# Minibinder design against a cupin-fold mannose-6-phosphate isomerase-like protein

The target is a mannose-6-phosphate isomerase-like protein of the cupin superfamily, from Actinomycetes.

Target sequence: MPDLSVGTYCIPAGGVDTQSPHTEDEIYVVTSGRARIVTPDGEAEVGPGAVIFVPTGEEHRFVDITEDLTLLVVFGPAYGSRATSHA

Starting minibinder: QNSSFFFNLEPGSKRKELIGDNLELEIEMTTDDDDPDVIFLRLILSRGSSKITLLIKYKTSSAKDPIEFIANGKSYTYNPSDYENFNLSIKLQ

Predicted starting complex, target first:
């Protein structure tokens, strides 16, 4: 019964980030590449060492991918995320 | 109230953040003494008395270089050149 999952997400330079909002909180760490992250809360250029937190359900998109982008992704079901479904 | 946020780590730095309800992230970045493009990343994720430590080694000079993970004493290697998502489910200890 996992509380977290960890994985990777890769988008080649010039690629399109097609992801949709997730039901989990997400932490991204850019391990390689260059792009820009856009969320309703703001935008920033990102490169190696950038850390991005995206809360459950928030739209986010990596855009302007100028170098092959590799991300470490940690998905955490936020504590209580299943409980919100019964309301 | 949760909002997205972004920050940059520099080698030698450490950051601690409260994320979501009761989840705390501590993240530290260092470089290899011989190759400054080799990054060691330590993530400590904790919720209450449960925590996981992720030790990650990767290289910033190429998106194609392998990423090494150590979690709960187990070691994994992901090769980004395969372009397949890798997912590892980890129980907090």
């Amino acid at each position: 019964m996992p509380d977290l999952s960890v994985g990777t997400y890769c988008i080649p330079a010039g690629g399109v980030d097609t992801q949709s909002p997730h039901t989990e909180d997400e932490i991204y760490v850019v391990t390689s590449g260059r792009a820009r992250i856009v969320t309703p809360d703001g935008e920033a250029e990102v490169g190696p060492g950038a850390v991005i937190f995206v809360p459950t359900g928030e739209e986010h998109r990596f855009v302007d991918i100028t170098e092959d982008l590799t991300l470490l992704v940690v998905f955490g079901p936020a504590y209580g995320s299943r409980a919100t479904s019964h309301a | 109230q949760n909002s997205s946020f972004f920050f940059n780590l520099e080698p030698g730095s450490k950051r601690k953040e409260l994320i979501g309800d009761n989840l705390e992230l501590e993240i530290e970045m260092t470089t290899d003494d011989d190759d400054p493009d080799v990054i060691f990343l330590r993530l400590i994720l904790s919720r209450g008395s449960s925590k996981i430590t992720l030790l990650i080694k990767y290289k910033t000079s190429s998106a194609k270089d392998p990423i090494e993970f150590i979690a709960n004493g187990k070691s994994y290697t992901y090769n980004p050149s395969d372009y397949e998502n890798f997912n590892l489910s980890i129980k907090l200890q």

All structures here are computer models, and all effects on binding are predicted from them rather than measured.

## Around the target's T31 and N-terminus

The first mutant is Y58A+I67L. In the binder, Y58 of strand 5 rests on the target's T31, while I67 of strand 6 only grazes its T8, T31 and T70. The pair ranks about level with the starting design, which remains the template. A58 still reaches T31, and L67 settles against T8 and T31. Either the aromatic ring is dispensable or the leucine makes up for it.

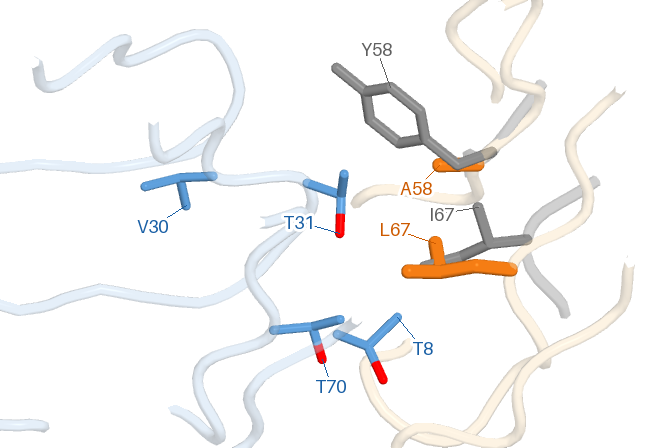
Y58A+I67L beside the target's T8, T31 and T70, with old side chains in gray, new ones in orange and target residues in blue. Each close-up shows one of several predicted models, with close polar atoms joined by dashes; a bond that most other predictions lack is treated as absent in the text.

L92T alters a residue in the binder's C-terminal tail that lies against the target's D3. Predicted binding is essentially unchanged. T92 hydrogen-bonds to the target's P2 backbone and binder K91 gains a salt bridge to D3, while binder P80 leaves the target's T70. These gains and losses may simply cancel.

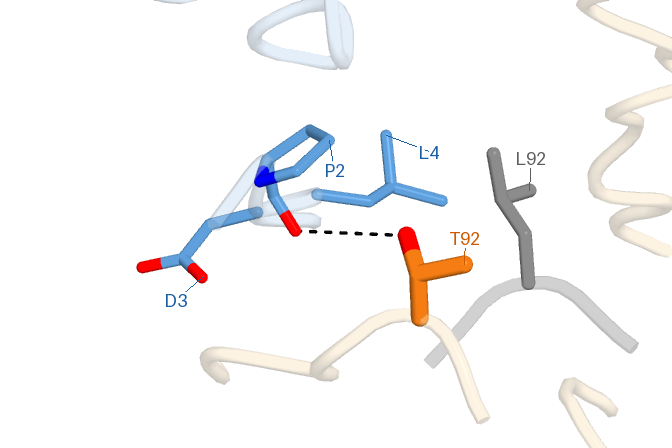
L92T with the target's P2, D3 and L4.

K64L replaces a binder loop lysine that has no lasting contact with the target. The ranking hardly moves. Leucine finds no partner either, so the added hydrophobic surface probably has nothing to bury against.

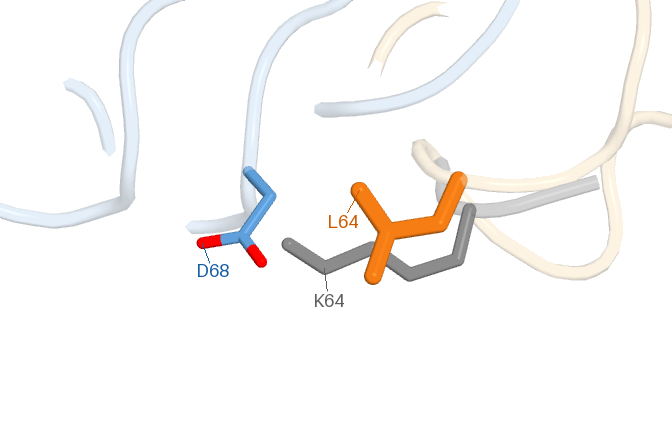
K64L and the target's D68.

## Along the binder's edge strands

In binder strand 1, N8T changes a residue that brushes the target's G49 and A50. This mutant also ranks alongside the template. Threonine suits a strand and now presses on A50, but that small contact apparently adds little.

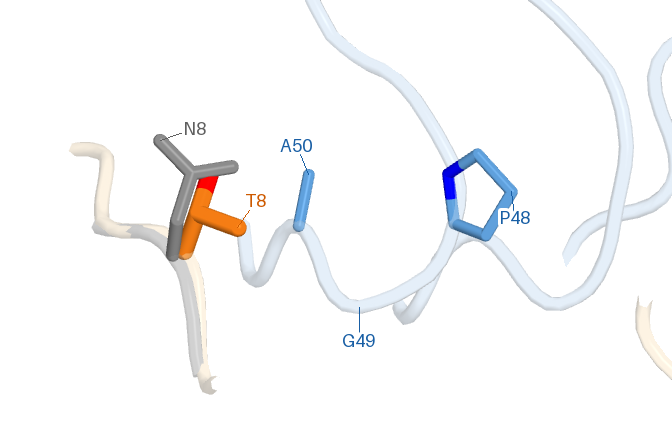
N8T beside the target's P48, G49 and A50.

L88I falls in binder strand 8, where the leucine's backbone pairs with the target's V6. The change is predicted to be neutral. Isoleucine keeps the pairing and adds side-chain contact with V6, and binder K91 again bridges to the target's D3. An equally large aliphatic residue seems to serve as well here.

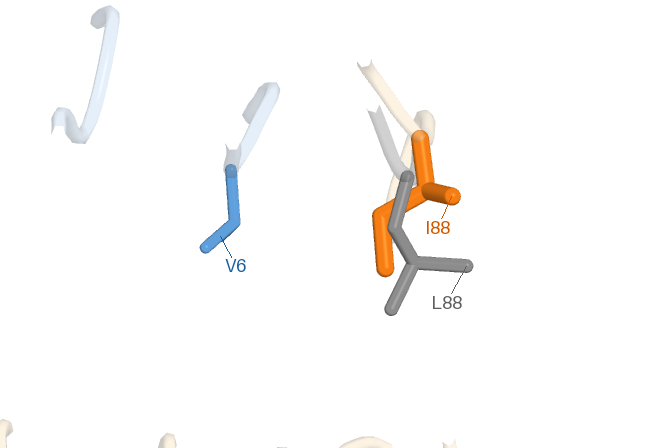
L88I next to the target's V6.

N2V+S3G changes the binder's N-terminal tail, where N2 leans on the target's P55 and S3 skims its D41, F53 and P55. There is no appreciable shift in rank. V2 makes no stable contact, G3 stays at the fringe, and binder Y83 picks up the target's C10. The two original side chains probably contribute little.

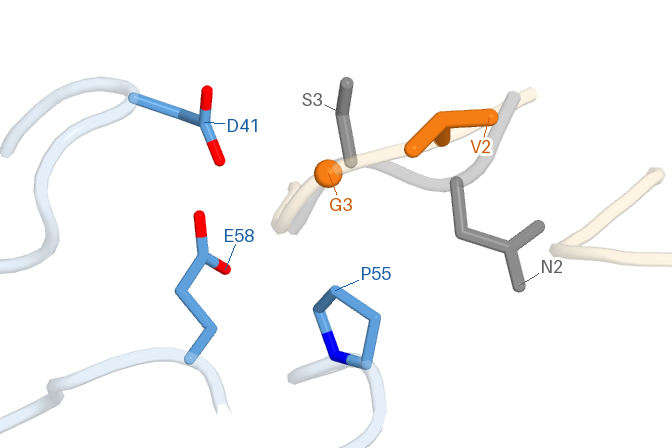
N2V+S3G near the target's D41, P55 and E58.

The mutant L9I+L43N combines two sites. Binder L9, just past strand 1, pairs with the backbone of the target's G49 and touches its V51, while L43 in strand 4 makes only glancing contact with the target's V74. Together the changes are predicted to diminish binding sharply, and the model yields no reliable bound arrangement. A polar amide among hydrophobic strand residues could be disruptive, as could a branched side chain at position 9, but this mutant cannot separate them.

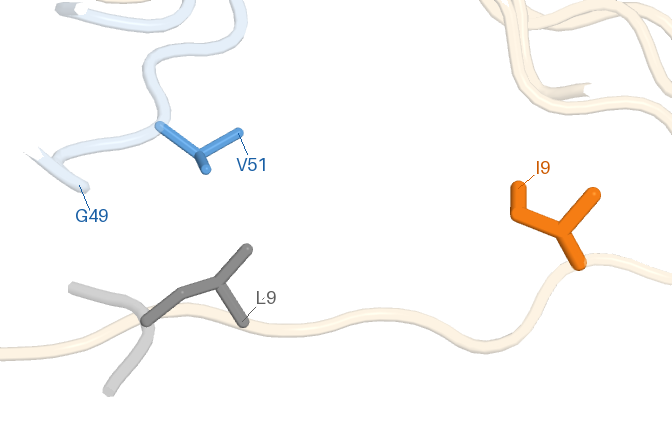
L9I with the target's G49 and V51, the mutant overlaid on the template's pose.

I90F returns to binder strand 8, where the isoleucine pairs with the backbone of the target's L4 and sits against its V6. This change is predicted to boost binding, and the mutant becomes the template. F90 gives up the V6 contact but extends the backbone pairing to the target's D3. Elsewhere, binder I19 moves off the target's F53 and onto its D25, V74 and G76, while binder L25 and P80 lose contacts. The larger ring may help by reseating the binder and lengthening the shared sheet.

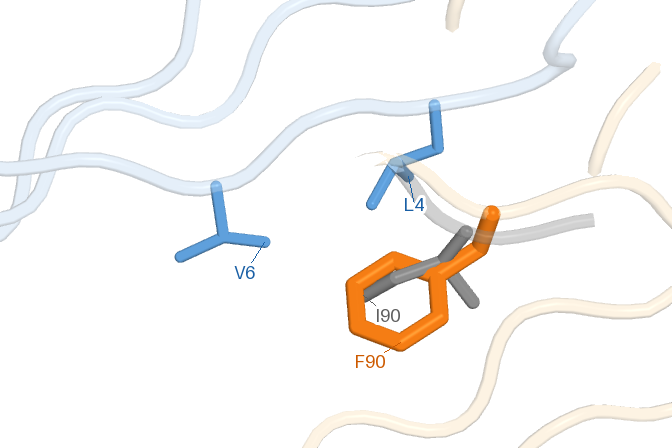
I90F beside the target's L4 and V6.

## Loops and the contacts near the target's D25

In G20P+K91R, the binder's G20 starts with a backbone hydrogen bond to the target's D25, and its K91 lightly touches the target's M1, P2 and D3. The mutant ranks worse than the template. P20 lies on the target's F53 and R91 on its M1, while binder I19 loses the target's D25, I27 and V74. Proline has no backbone NH to offer a carboxylate, which makes it a plausible cause, though it is not tested alone.

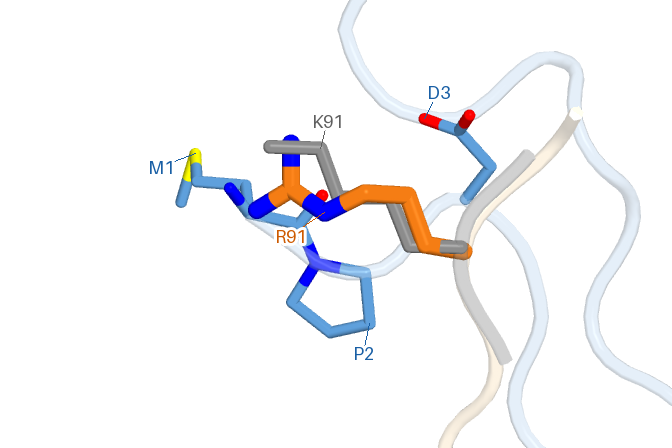
K91R with the target's M1, P2 and D3.

N85L changes a binder loop residue with no consistent target partner. Binding is predicted to diminish. L85 has no partner either, so local contacts do not explain the result. Farther away, binder I19 loses the target's D25, V74 and G76. Asparagine often favors turns, and replacing it may alter how the loop leads into strand 8.

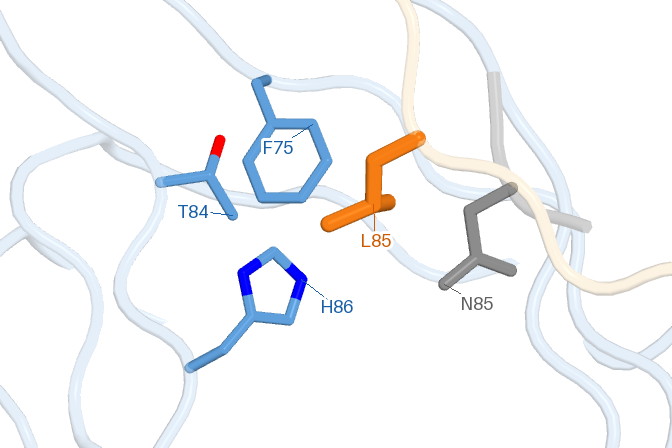
N85L and the target's F75, T84 and H86, with the old binder overlaid on the new pose.

A63G removes the methyl group from a binder loop residue that touches the target's D68 and hydrogen-bonds through its backbone to the target's S32. It ranks worse. G63 loses both contacts and bonds to the target's T70 instead, and binder I19 again slips from D25, V74 and G76. Glycine's flexibility probably loosens a loop that alanine holds in place.

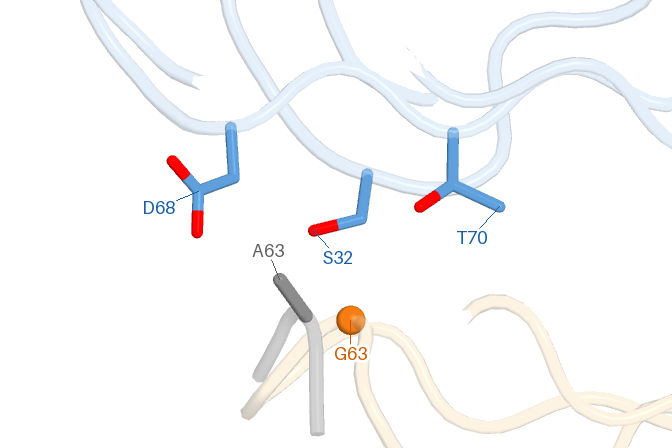
A63G among the target's S32, D68 and T70.

F5M+L23E alters binder F5, which meets the target's F53 through both backbone and side chain, and binder L23 in strand 3, which touches the target's D3. The pair is predicted to diminish binding. M5 keeps both kinds of contact, but E23 lands near the target's negatively charged D25. The binder shifts, and its S4 loses hydrogen bonds to the target's T39 and D41. Charge repulsion is a likely contributor, although the loss of the aromatic ring may also matter.

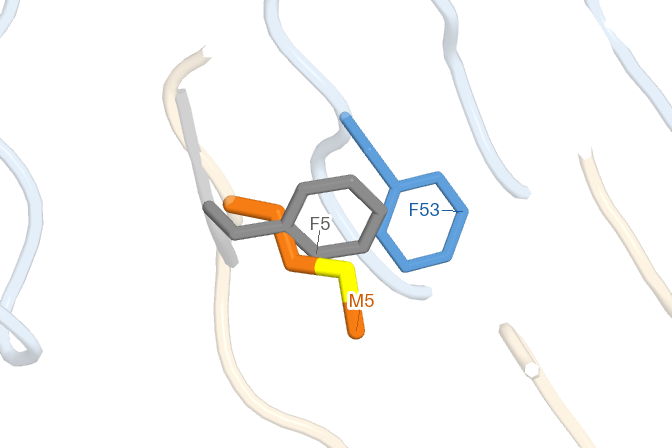
F5M against the target's F53.

L9I now appears alone, at the binder residue whose backbone pairs with the target's G49. It ranks worse than the template. I9 keeps that bond and adds side-chain contact with G49, yet binder I19 leaves the target's D25, V74 and G76. Branching close to the backbone may fit this strand exit poorly. The loss is milder than with L9I+L43N, which suggests that L43N added harm, though the templates differ.

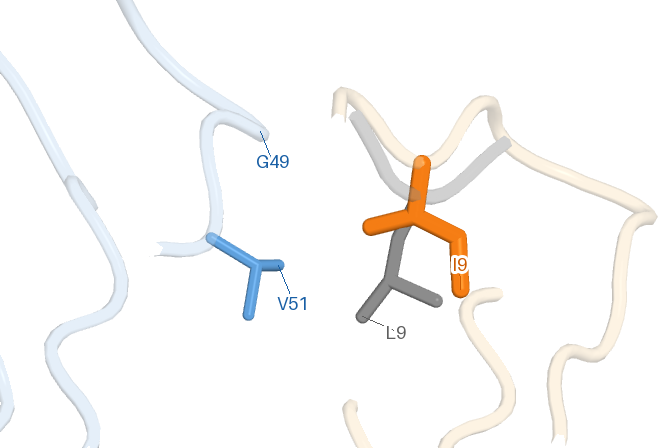
L9I beside the target's G49 and V51.

## Binder strands 7 and 8 and the loop between them

D82P+K91R pairs binder D82, a loop residue without a regular target contact, with K91, which skirts the target's M1, P2 and D3. The mutant ranks better, and both changes join I90F in the template. P82 rests on the target's P12 and binder P80 regains the target's T70, while R91 remains peripheral. Proline may stiffen the loop while supplying a nonpolar contact. The new contacts point toward D82P, but neither change is tested alone.

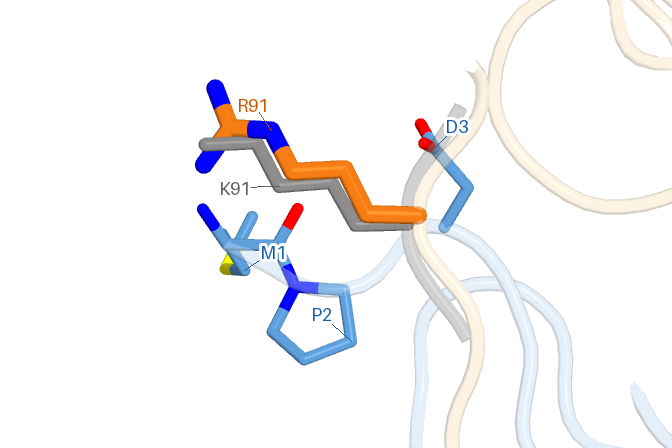
K91R near the target's M1, P2 and D3.

Y78F+L88V involves binder Y78 in strand 7, which both hydrogen-bonds to and lies against the target's T8, and L88, the backbone partner of the target's V6. These changes are predicted to diminish binding. F78 spreads over the target's V6, G7 and T8 but has no hydroxyl for the hydrogen bond. V88 keeps its pairing, while binder I19 loses the target's D25 and V74. Either the missing hydroxyl or the shorter side chain at 88 could be responsible.

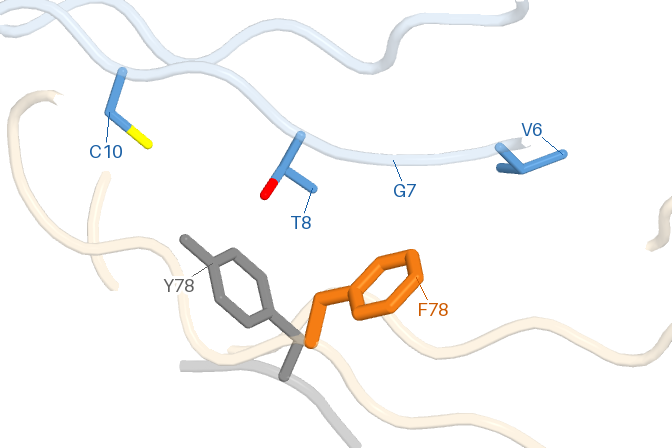
Y78F with the target's V6, G7, T8 and C10.

L88V by itself shortens the binder residue paired with the target's V6. This also ranks worse, so the previous loss need not come from Y78F. The backbone pairing survives, and binder L25 and F90 even gain contacts, leaving no obvious explanation at the interface. Since the similarly branched isoleucine was tolerated in the starting design, valine may simply fill too little space.

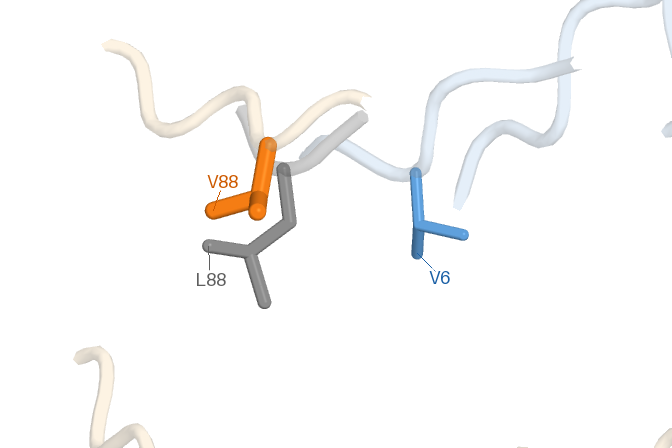
L88V next to the target's V6.

L18I+N87H changes binder L18 in strand 2, at the edge of the target's F53, and binder N87 in strand 8, which covers the target's G7. Predicted binding stays about the same, and the template is kept. Both new residues repeat the old contacts, and binder R91 adds a hydrogen bond to the target's M1 backbone. Both sites seem tolerant of these substitutions.

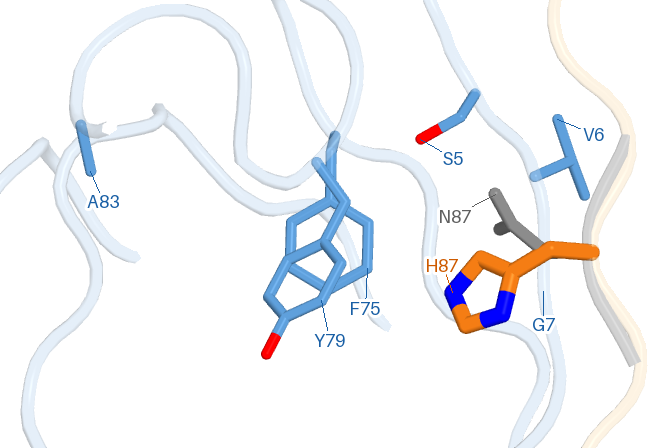
N87H with the target's S5, V6, G7 and F75.

P80D+L88I replaces binder P80, which sits on the target's T70, along with the leucine paired to the target's V6. The mutant ranks far worse. D80 leaves T70 and only grazes the target's C10, I88 keeps its pairing, and binder I19 loses the target's D25 and V74. L88I was neutral on the starting design, so P80D is the likelier cause. The T70 contact has disappeared before without penalty, which points instead to the lost rigidity or the new charge.

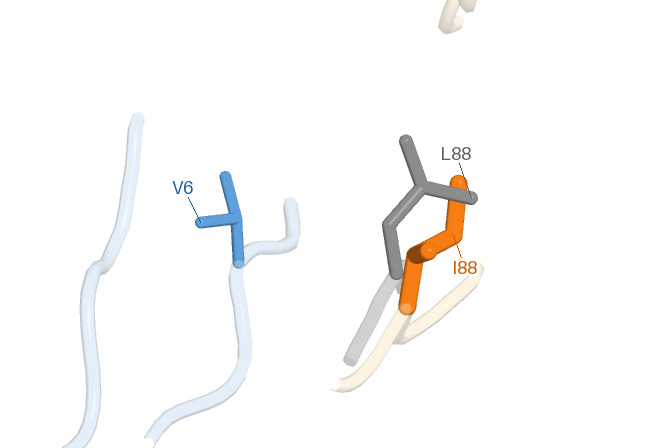
L88I beside the target's V6.

## What this target favors

The best design carries D82P+I90F+K91R. It ranks far better than the starting design, and its interface is modelled with confidence.

Final minibinder: QNSSFFFNLEPGSKRKELIGDNLELEIEMTTDDDDPDVIFLRLILSRGSSKITLLIKYKTSSAKDPIEFIANGKSYTYNPSPYENFNLSFRLQ

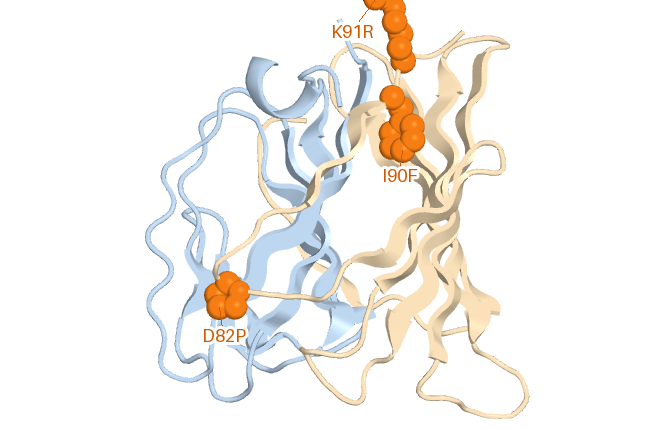
The final complex, with the target in pale blue, the binder in pale orange and side chains that differ from the start as orange spheres.

The predictions favor a binder that pairs with two target strands. Binder F5, F7 and L9 bond to the backbone of the target's F53, V51 and G49, while binder F86, L88 and F90 bond to its T8, V6, L4 and D3. Along these edges, the preferred side chains are leucine at 9, leucine or possibly isoleucine at 88, and phenylalanine at 90, the only change predicted to help on its own.

Hydrophobic residues supply much of the remaining modelled contact. Binder F6 covers the target's I37, A44 and I52, and binder L41, L43, L45, L54, I56 and F69 meet its V29, V6, L4 and L72. Binder I19 is worth watching, because most mutants that rank worse than their template lose its contacts around the target's D25 and V74. Polar anchors include binder S4 with the target's T39, D41 and E58, and binder Y78 with its T8, though neither is tested alone.

In the loops, the predictions favor alanine at 63 and asparagine at 85 and, on the evidence of paired changes, glycine at 20 and proline at 80 and 82. They argue against valine at 88 and isoleucine at 9 and, less directly, against asparagine at 43, aspartate at 80 and an acidic side chain near the target's D25. Extra contacts at the fringe, such as a salt bridge from binder 91 to the target's D3, bring little predicted benefit.